# Nanobody interface with a predicted Zn peptidase from Eubacteriales

Target sequence: MIDSVGIYRKAEELIDRCDTRDAAQIAREIGIKVLYHDFDTLLGLYTYRWRNRIIILNDGLSYHTEQLVTAHEIGHDRLHRALAQNNEFKEFGLLNIKDITEYEANAFAAHLLLSNDEVLNLIRQVNDLSKAAQLLCVNPNLLLIKVREMNKLGYEIPLSVEYDRDFFNNMPEFI

Starting nanobody, numbered sequentially along the chain: DVQLVESGGGLVQPGGSLRLSCAASESITSKYTMAWYRQGPGEQRELVAVINPAGGTNYADSVKGRFTISRDNAKNMVYLLMSNLRPEDTAVYYCNRIFYGPWGQGTQVTVSS

Structure prediction before any mutation:
């Protein structure tokens, strides 16, 4: 069972502390070292070594992808730091949802990048998740994770709006 | 409750430029998606430009390439730089969180020779 409330609270604590939802700014303010490297296929990684909290990003990422990967790796820093001790969380694809630790980091990223109030207001106005994601300048599958996690917090947002059916059908049952 | 005050409007000739400002009473520009809207005479309010907390932007097709949204989080300010203005850009311009009420007074932009 995923601790949806706990993940939400951890993301909101950082937003309150840093007074921003900008993932790059949050990483800087909480003392994570952010480095860039020209990876072939890797999007980024998180590791914790010798008391250093490190994110390494592919230097070829677009704006949207860099923010998403950074937010995801902050999720590993907040939720899975012990598992990253002298080890690495490597991201070869966006929004991997088949692994519980990857889903938890994605849920954290969704809460970090997206406000509950904004998502609720937007869904009421647009009634189309793809259009909503375009207006918020975020990945539509991240918005889908956000809505699903908001419903676990007690929001009752219907999933009858337009969405990526392949992504939705492959979401793990443990969530 | 956050107060938003728009300013910087005025009368300008076609092809001219203006910079609109939006002052927030508290820190919201780094946490929420901010937008500029406009409402012309007898028209519905329409979305013009959007900036998210990370700095990503989106624009209505009618203003793309001519308008630039920006922000200064330290000053709780959002800006709209309008270039190459046309008569059809004449409207009252409003700043707010995206799809969030209530609305301020707005600032009038009039493009006329």

All structures and effects here came from a structure prediction model, and binding was never measured.

## CDR3 and the helix around target Leu122

G56A with F99K was predicted to bind more weakly than the starting nanobody, which remained the baseline. The binder's Phe99 had rested against target Leu122, Gln125 and Leu135. The nanobody now docked differently, with Lys99 against target Leu114 and Val138 and its backbone hydrogen-bonded to Glu118. Position 56 stayed peripheral, and neither mutation could be blamed alone.

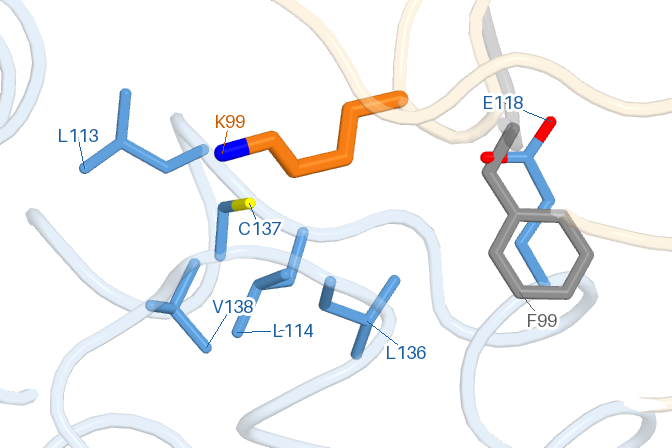
F99K near target Leu114, Glu118 and Val138, with the old binder laid onto the new pose (old side chain gray, new orange, target blue). These views use one predicted model apiece and draw its polar contacts as dashes; the discussion ignores those that don't recur across predictions.

F99L was predicted to bind more tightly and became the baseline. Leu99 gave up target Leu135 but kept Leu122 and Gln125, and its backbone hydrogen-bonded to Asn121 and Gln125. The binder's Ile98 also reached target Leu122. The smaller side chain may have let the loop settle closer to the helix.

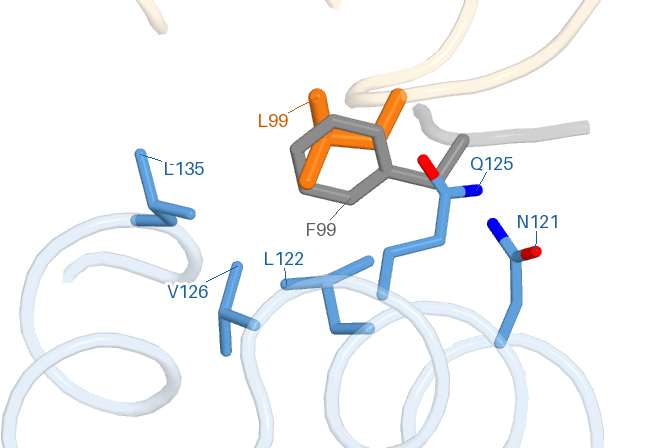
F99L beside target Asn121, Leu122, Gln125 and Leu135.

I98K made binding far less likely, by the model. Ile98 had lain against target Glu118 and Leu122, whereas the lysine variant could not be placed reliably. Despite the nearby acid, this partly enclosed spot probably needed a nonpolar side chain.

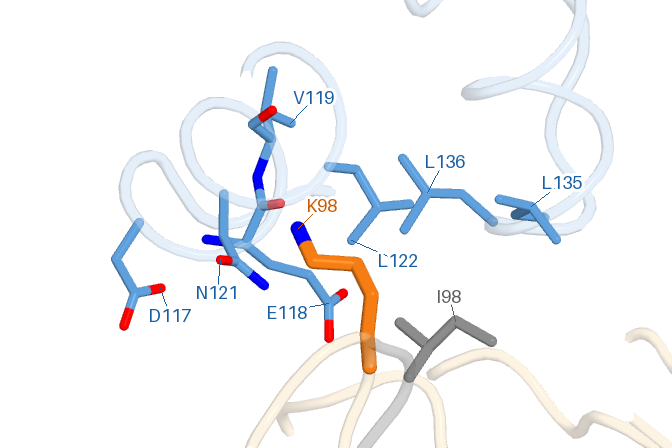
I98K laid onto the earlier pose, near target Glu118 and Leu122.

## CDR1 and CDR2 around target Arg21, His64 and Glu118

With T29V and P53V, predicted binding tightened, and the pair was carried forward. Position 29 in CDR1 had no consistent target contact before or after. In CDR2, Val53 kept the proline's contact with target Arg21 and added Leu113. Hydrogen bonds appeared from binder Ser30 to target Thr20 (replacing one to Asp19), from the Gly56 backbone to target His64, and from framework Asn73 to target Asp22. Valine at 53 was the more direct explanation, though it was not isolated.

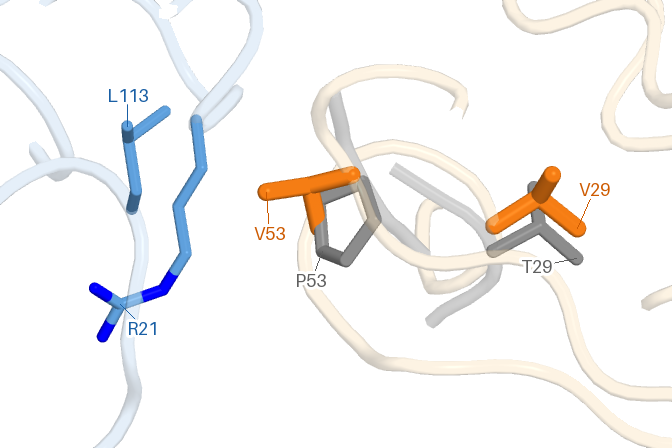
P53V and T29V, with target Arg21 and Leu113.

A54I plus G55T was expected to bind more weakly. Ile54 extended the alanine's contact with target Gln67 to His64 and Leu113, and Thr55 leaned on target Tyr63. However, the backbone hydrogen bonds from binder Gly56 to target His64 and from Leu99 to target Asn121 disappeared. Extra bulk in this turn may have displaced the binder a little.

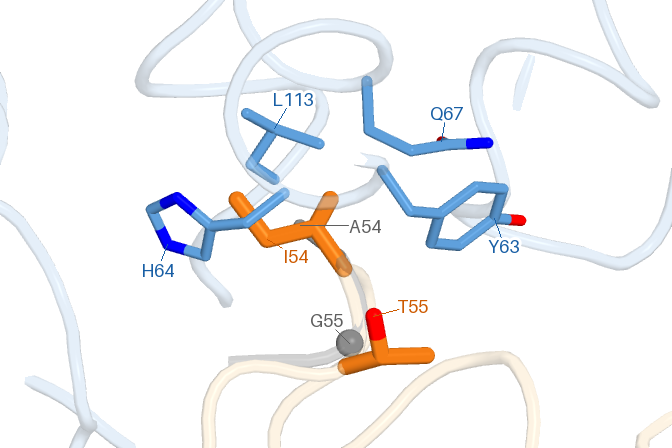
A54I and G55T beside target Tyr63, His64, Gln67 and Leu113.

Y32R left predicted binding about the same, so the baseline stood. Tyr32 had only grazed target Ser115, Asp117 and Glu118, while arginine formed salt bridges with the acids. The binder's Arg97 lost its own bridge to Asp117, suggesting that one arginine had merely displaced another.

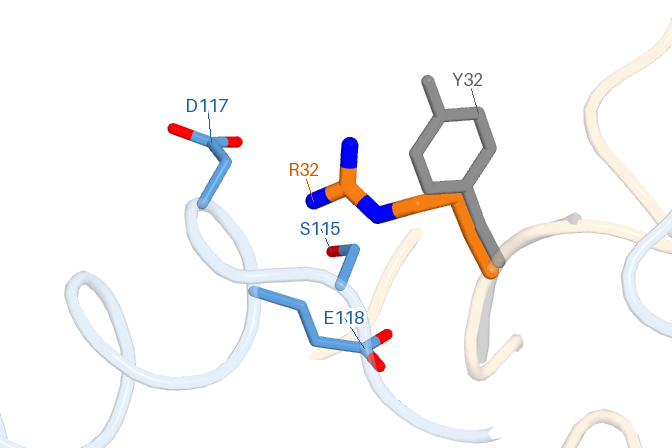
Y32R near target Ser115, Asp117 and Glu118.

The model judged V53Q with G56Y far less likely to bind. Gln53 retained the valine's neighbours and hydrogen-bonded to the backbone of target Leu113. Tyr56 lay against target His64 and Cys137 without the glycine's hydrogen bond. Binder Lys31 lost its bond to target Arg21, as did Asn58 to target Gln134, so the larger residues may have strained the fit.

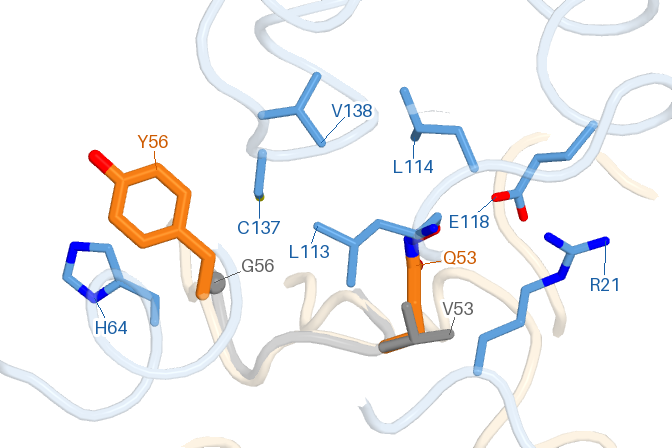
V53Q and G56Y among target Arg21, His64, Leu113 and Cys137.

N52K with N58S was also far less likely to bind in the model, which found no dependable placement for it. Asn52 had hydrogen-bonded to the backbone of target Leu136 and Cys137, and Asn58 to that of Gln134. A long lysine and a short serine were probably poor substitutes for these amides.

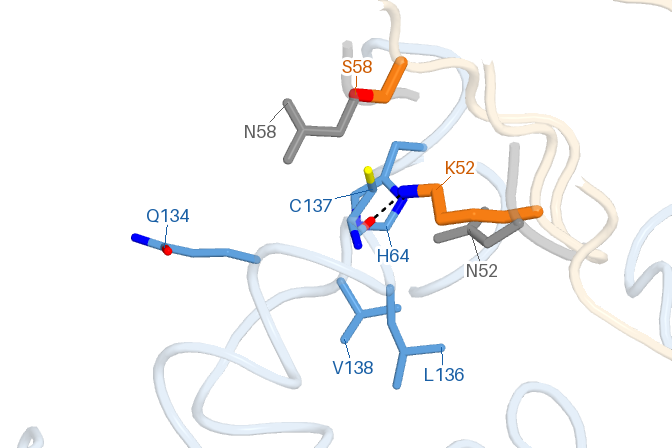
N52K and N58S near target Gln134, Leu136 and Cys137.

Y32F with G55N made no clear difference to predicted binding and was not kept. Phe32 skimmed the same target residues as tyrosine, so the hydroxyl appeared dispensable. Asn55 gained contact with target Tyr63, while binder Gly56 lost its bond to His64.

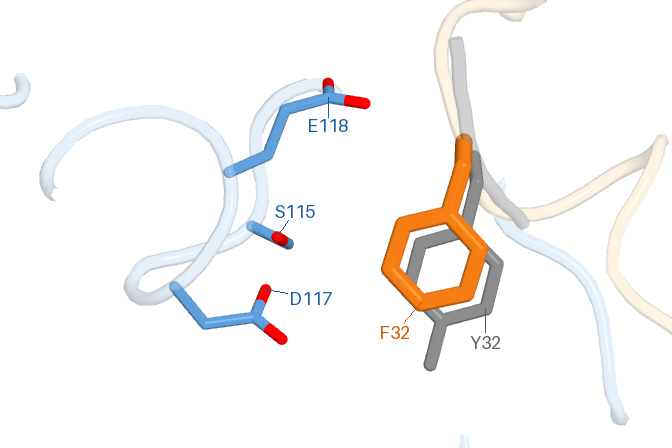
Y32F beside target Ser115, Asp117 and Glu118.

## Contacts at target Thr20, Gln125 and Cys137

S30A with L99Y was predicted to bind about as well as the baseline, which stayed. Ala30 lost the serine's hydrogen bond to target Thr20 but still touched it and kept the backbone pairing with Arg21. Tyr99 reached target Leu135 as well as Leu122 and Gln125, but lacked the backbone bond to Asn121. Gains and losses may have cancelled.

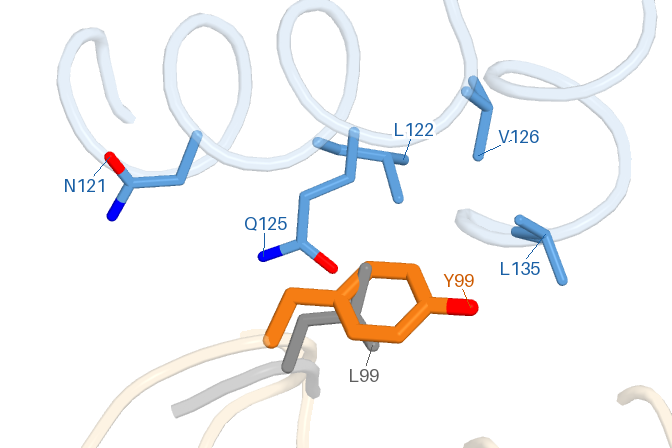
L99Y with target Asn121, Leu122, Gln125 and Leu135.

N52D alone made binding far less likely by the model, and its position on the target became uncertain. Aspartate matches asparagine in size, but its side chain cannot donate hydrogen bonds. It would probably have faced the backbone carbonyls of target Leu136 and Cys137 with a negative charge, which pointed to the amide as the essential feature.

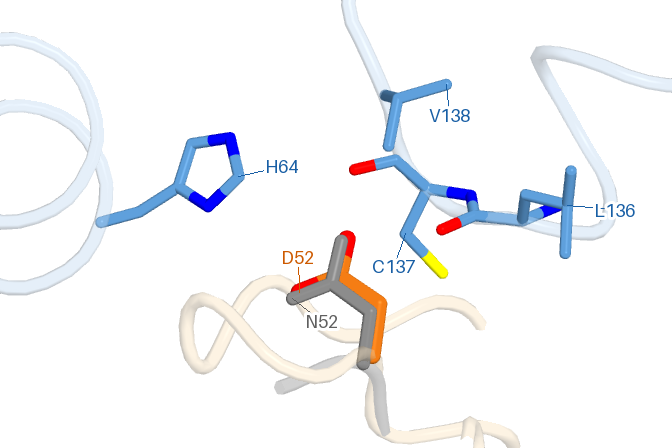
N52D laid onto the earlier pose, near target Leu136 and Cys137.

Y32P with V53I was much less likely to bind, according to the model, and yielded no trustworthy complex. Proline may have distorted CDR1 next to Thr33, which had hydrogen-bonded to target Glu118. Isoleucine may instead have crowded the valine's place by target Arg21 and Leu113.

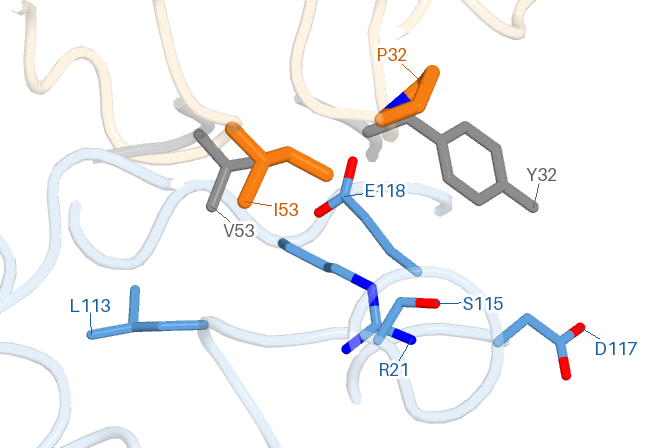
V53I and Y32P near target Arg21, Leu113, Asp117 and Glu118.

V53P with L99F, restoring the starting residues there, was predicted to bind more weakly. Pro53 lost target Leu113, and Phe99 regained Leu135 but lost the backbone bond to Asn121. The hydrogen bonds to target Thr20, His64 and Asp22 that had arrived with Val53 vanished too. Val29 was still present, so it evidently could not sustain them alone.

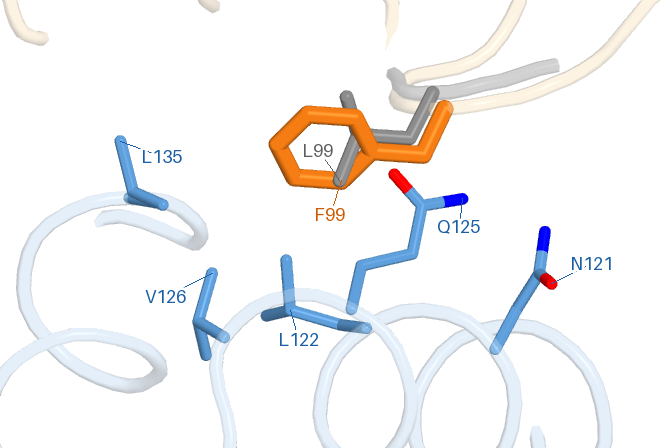
L99F beside target Asn121, Leu122, Gln125 and Leu135.

Weaker binding was also predicted for A54P with L99I. Pro54 added target His64 to the alanine's Gln67 contact. Ile99 left target Leu122 and Gln125 for Asp117, Glu118 and Asn121, without the leucine's backbone bond. Branching next to the backbone may have shifted CDR3, although the proline could also have contributed.

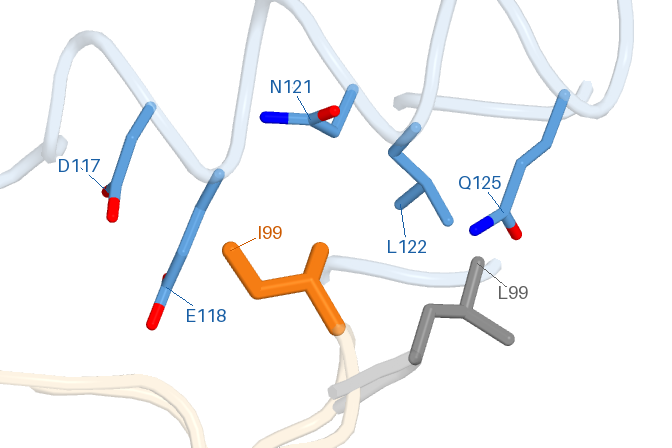
L99I among target Asp117, Glu118, Asn121, Leu122 and Gln125.

G56A with L99K was predicted to bind more tightly and became the baseline. Ala56 replaced the glycine's hydrogen bond with side-chain contact on target His64. Lys99 lay along target Leu122 and Gln125, with backbone bonds to Asn121 and Gln125, so its aliphatic stem seemed to serve as leucine had. Binder Val53 lost target Leu113, and Asn58 lost Gln134. The same residues at 56 and 99 had fared worse in the first design, which suggested that Val29, Val53 or both helped hold the pose.

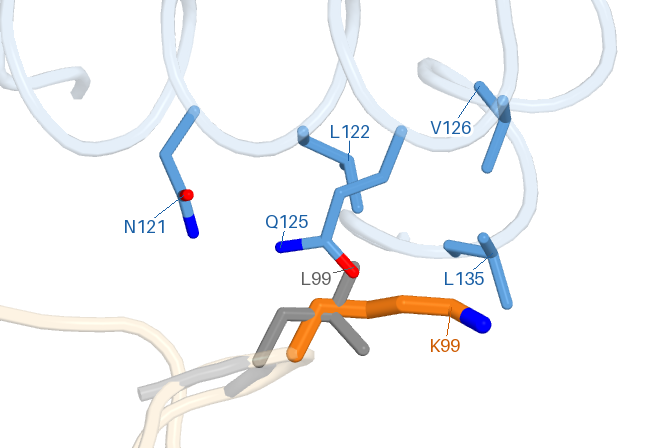
L99K with target Asn121, Leu122 and Gln125.

## The CDR loops by target Asp19, Arg21 and Asp117

Y32H with A56H was far less likely to bind, by the model. Tyr32 had touched target Glu118 and Ala56 had touched His64, but the nanobody moved elsewhere. His32 only brushed target Gln25, while His56 met target Tyr36 and Asp59 and hydrogen-bonded to Glu66. As with tyrosine earlier, a ring at 56 may have been too bulky for the original site.

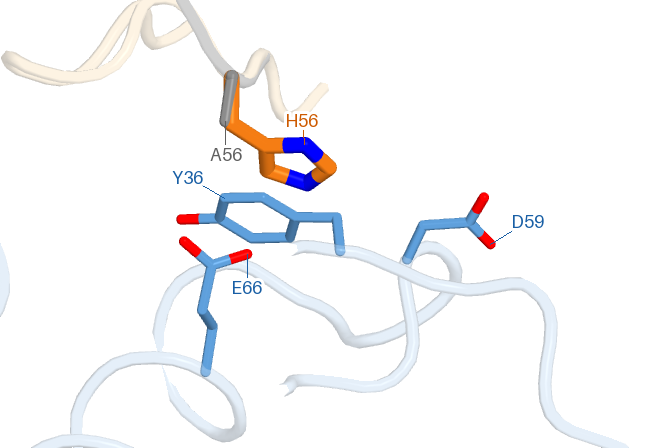
A56H near target Tyr36, Asp59 and Glu66, with the old binder laid onto the new pose.

K31A weakened predicted binding. Lys31 had stretched across target Asp19, Thr20 and Arg21, with a salt bridge to Asp19 and a backbone bond to Arg21. Alanine retained only nonpolar contact with Arg21. Binder Tyr32 and Tyr100 gained hydrogen bonds to target Asp117, while Arg97 lost its bridge there. The lysine's length and charge probably both helped.

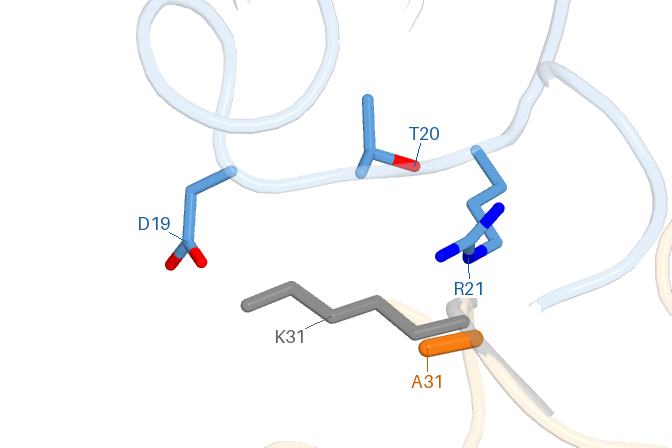
K31A beside target Asp19, Thr20 and Arg21.

V53L with Y100F was predicted to bind far more weakly. Leu53 touched target Arg21 just as valine had, and position 100 remained at the fringe of target Asn121. Hydrogen bonds in CDR1 rearranged around target Asp19 and Thr20, but the contacts did not explain so large a drop.

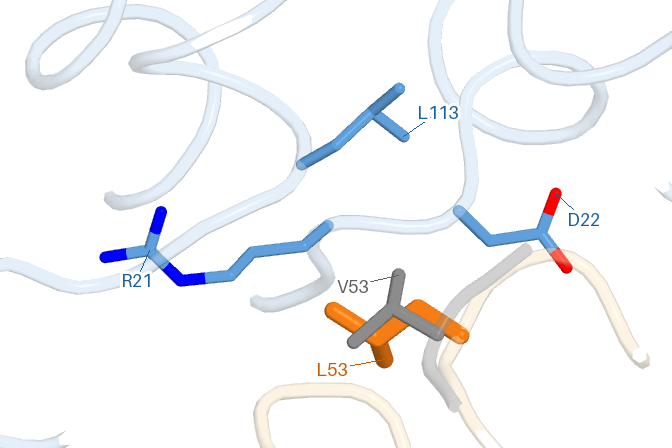
V53L near target Arg21, Asp22 and Leu113.

## What this target wants from a binder

The best design carried T29V, P53V, G56A and F99K. It was predicted to bind far more tightly than the start, with a confidently modelled interface.

Its sequence: DVQLVESGGGLVQPGGSLRLSCAASESIVSKYTMAWYRQGPGEQRELVAVINVAGATNYADSVKGRFTISRDNAKNMVYLLMSNLRPEDTAVYYCNRIKYGPWGQGTQVTVSS

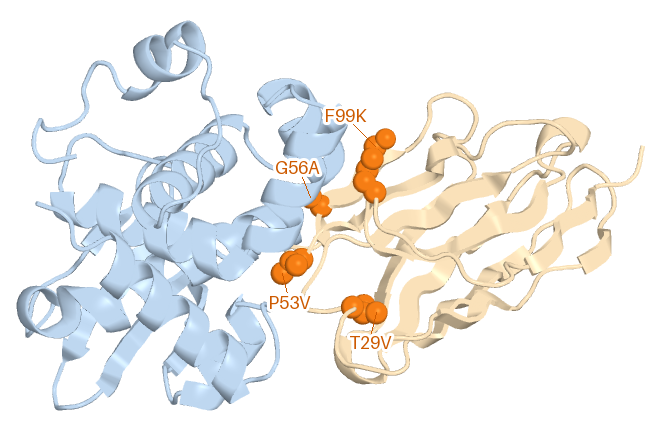
The final complex, with the target pale blue, the binder pale orange and side chains that differ from the start as orange spheres.

The predictions favored keeping three residues whose single mutations each hurt: Asn52 as a hydrogen-bond donor to the backbone of target Leu136 and Cys137, nonpolar Ile98 by target Glu118, and Lys31 paired with target Asp19. The binder's Ser27, Ser30 and Asn73 added hydrogen bonds along the target's Asp19–Asp22 loop, while Thr33 and Arg97 engaged target Glu118 and Asp117.

At binder position 99, the model favored leucine or, alongside Val53 and Ala56, lysine, lying against target Leu122 and Gln125 with the backbone free to bond to Asn121. In CDR2 it favored valine at 53 and small residues at 54 and 56. Position 32 tolerated arginine or phenylalanine without gain.

The predictions argued against a charge at 52 or lysine at 98. They also disfavored anything larger than valine at 53, rings at 56 and proline at 32, although each of those was tested only with a second mutation.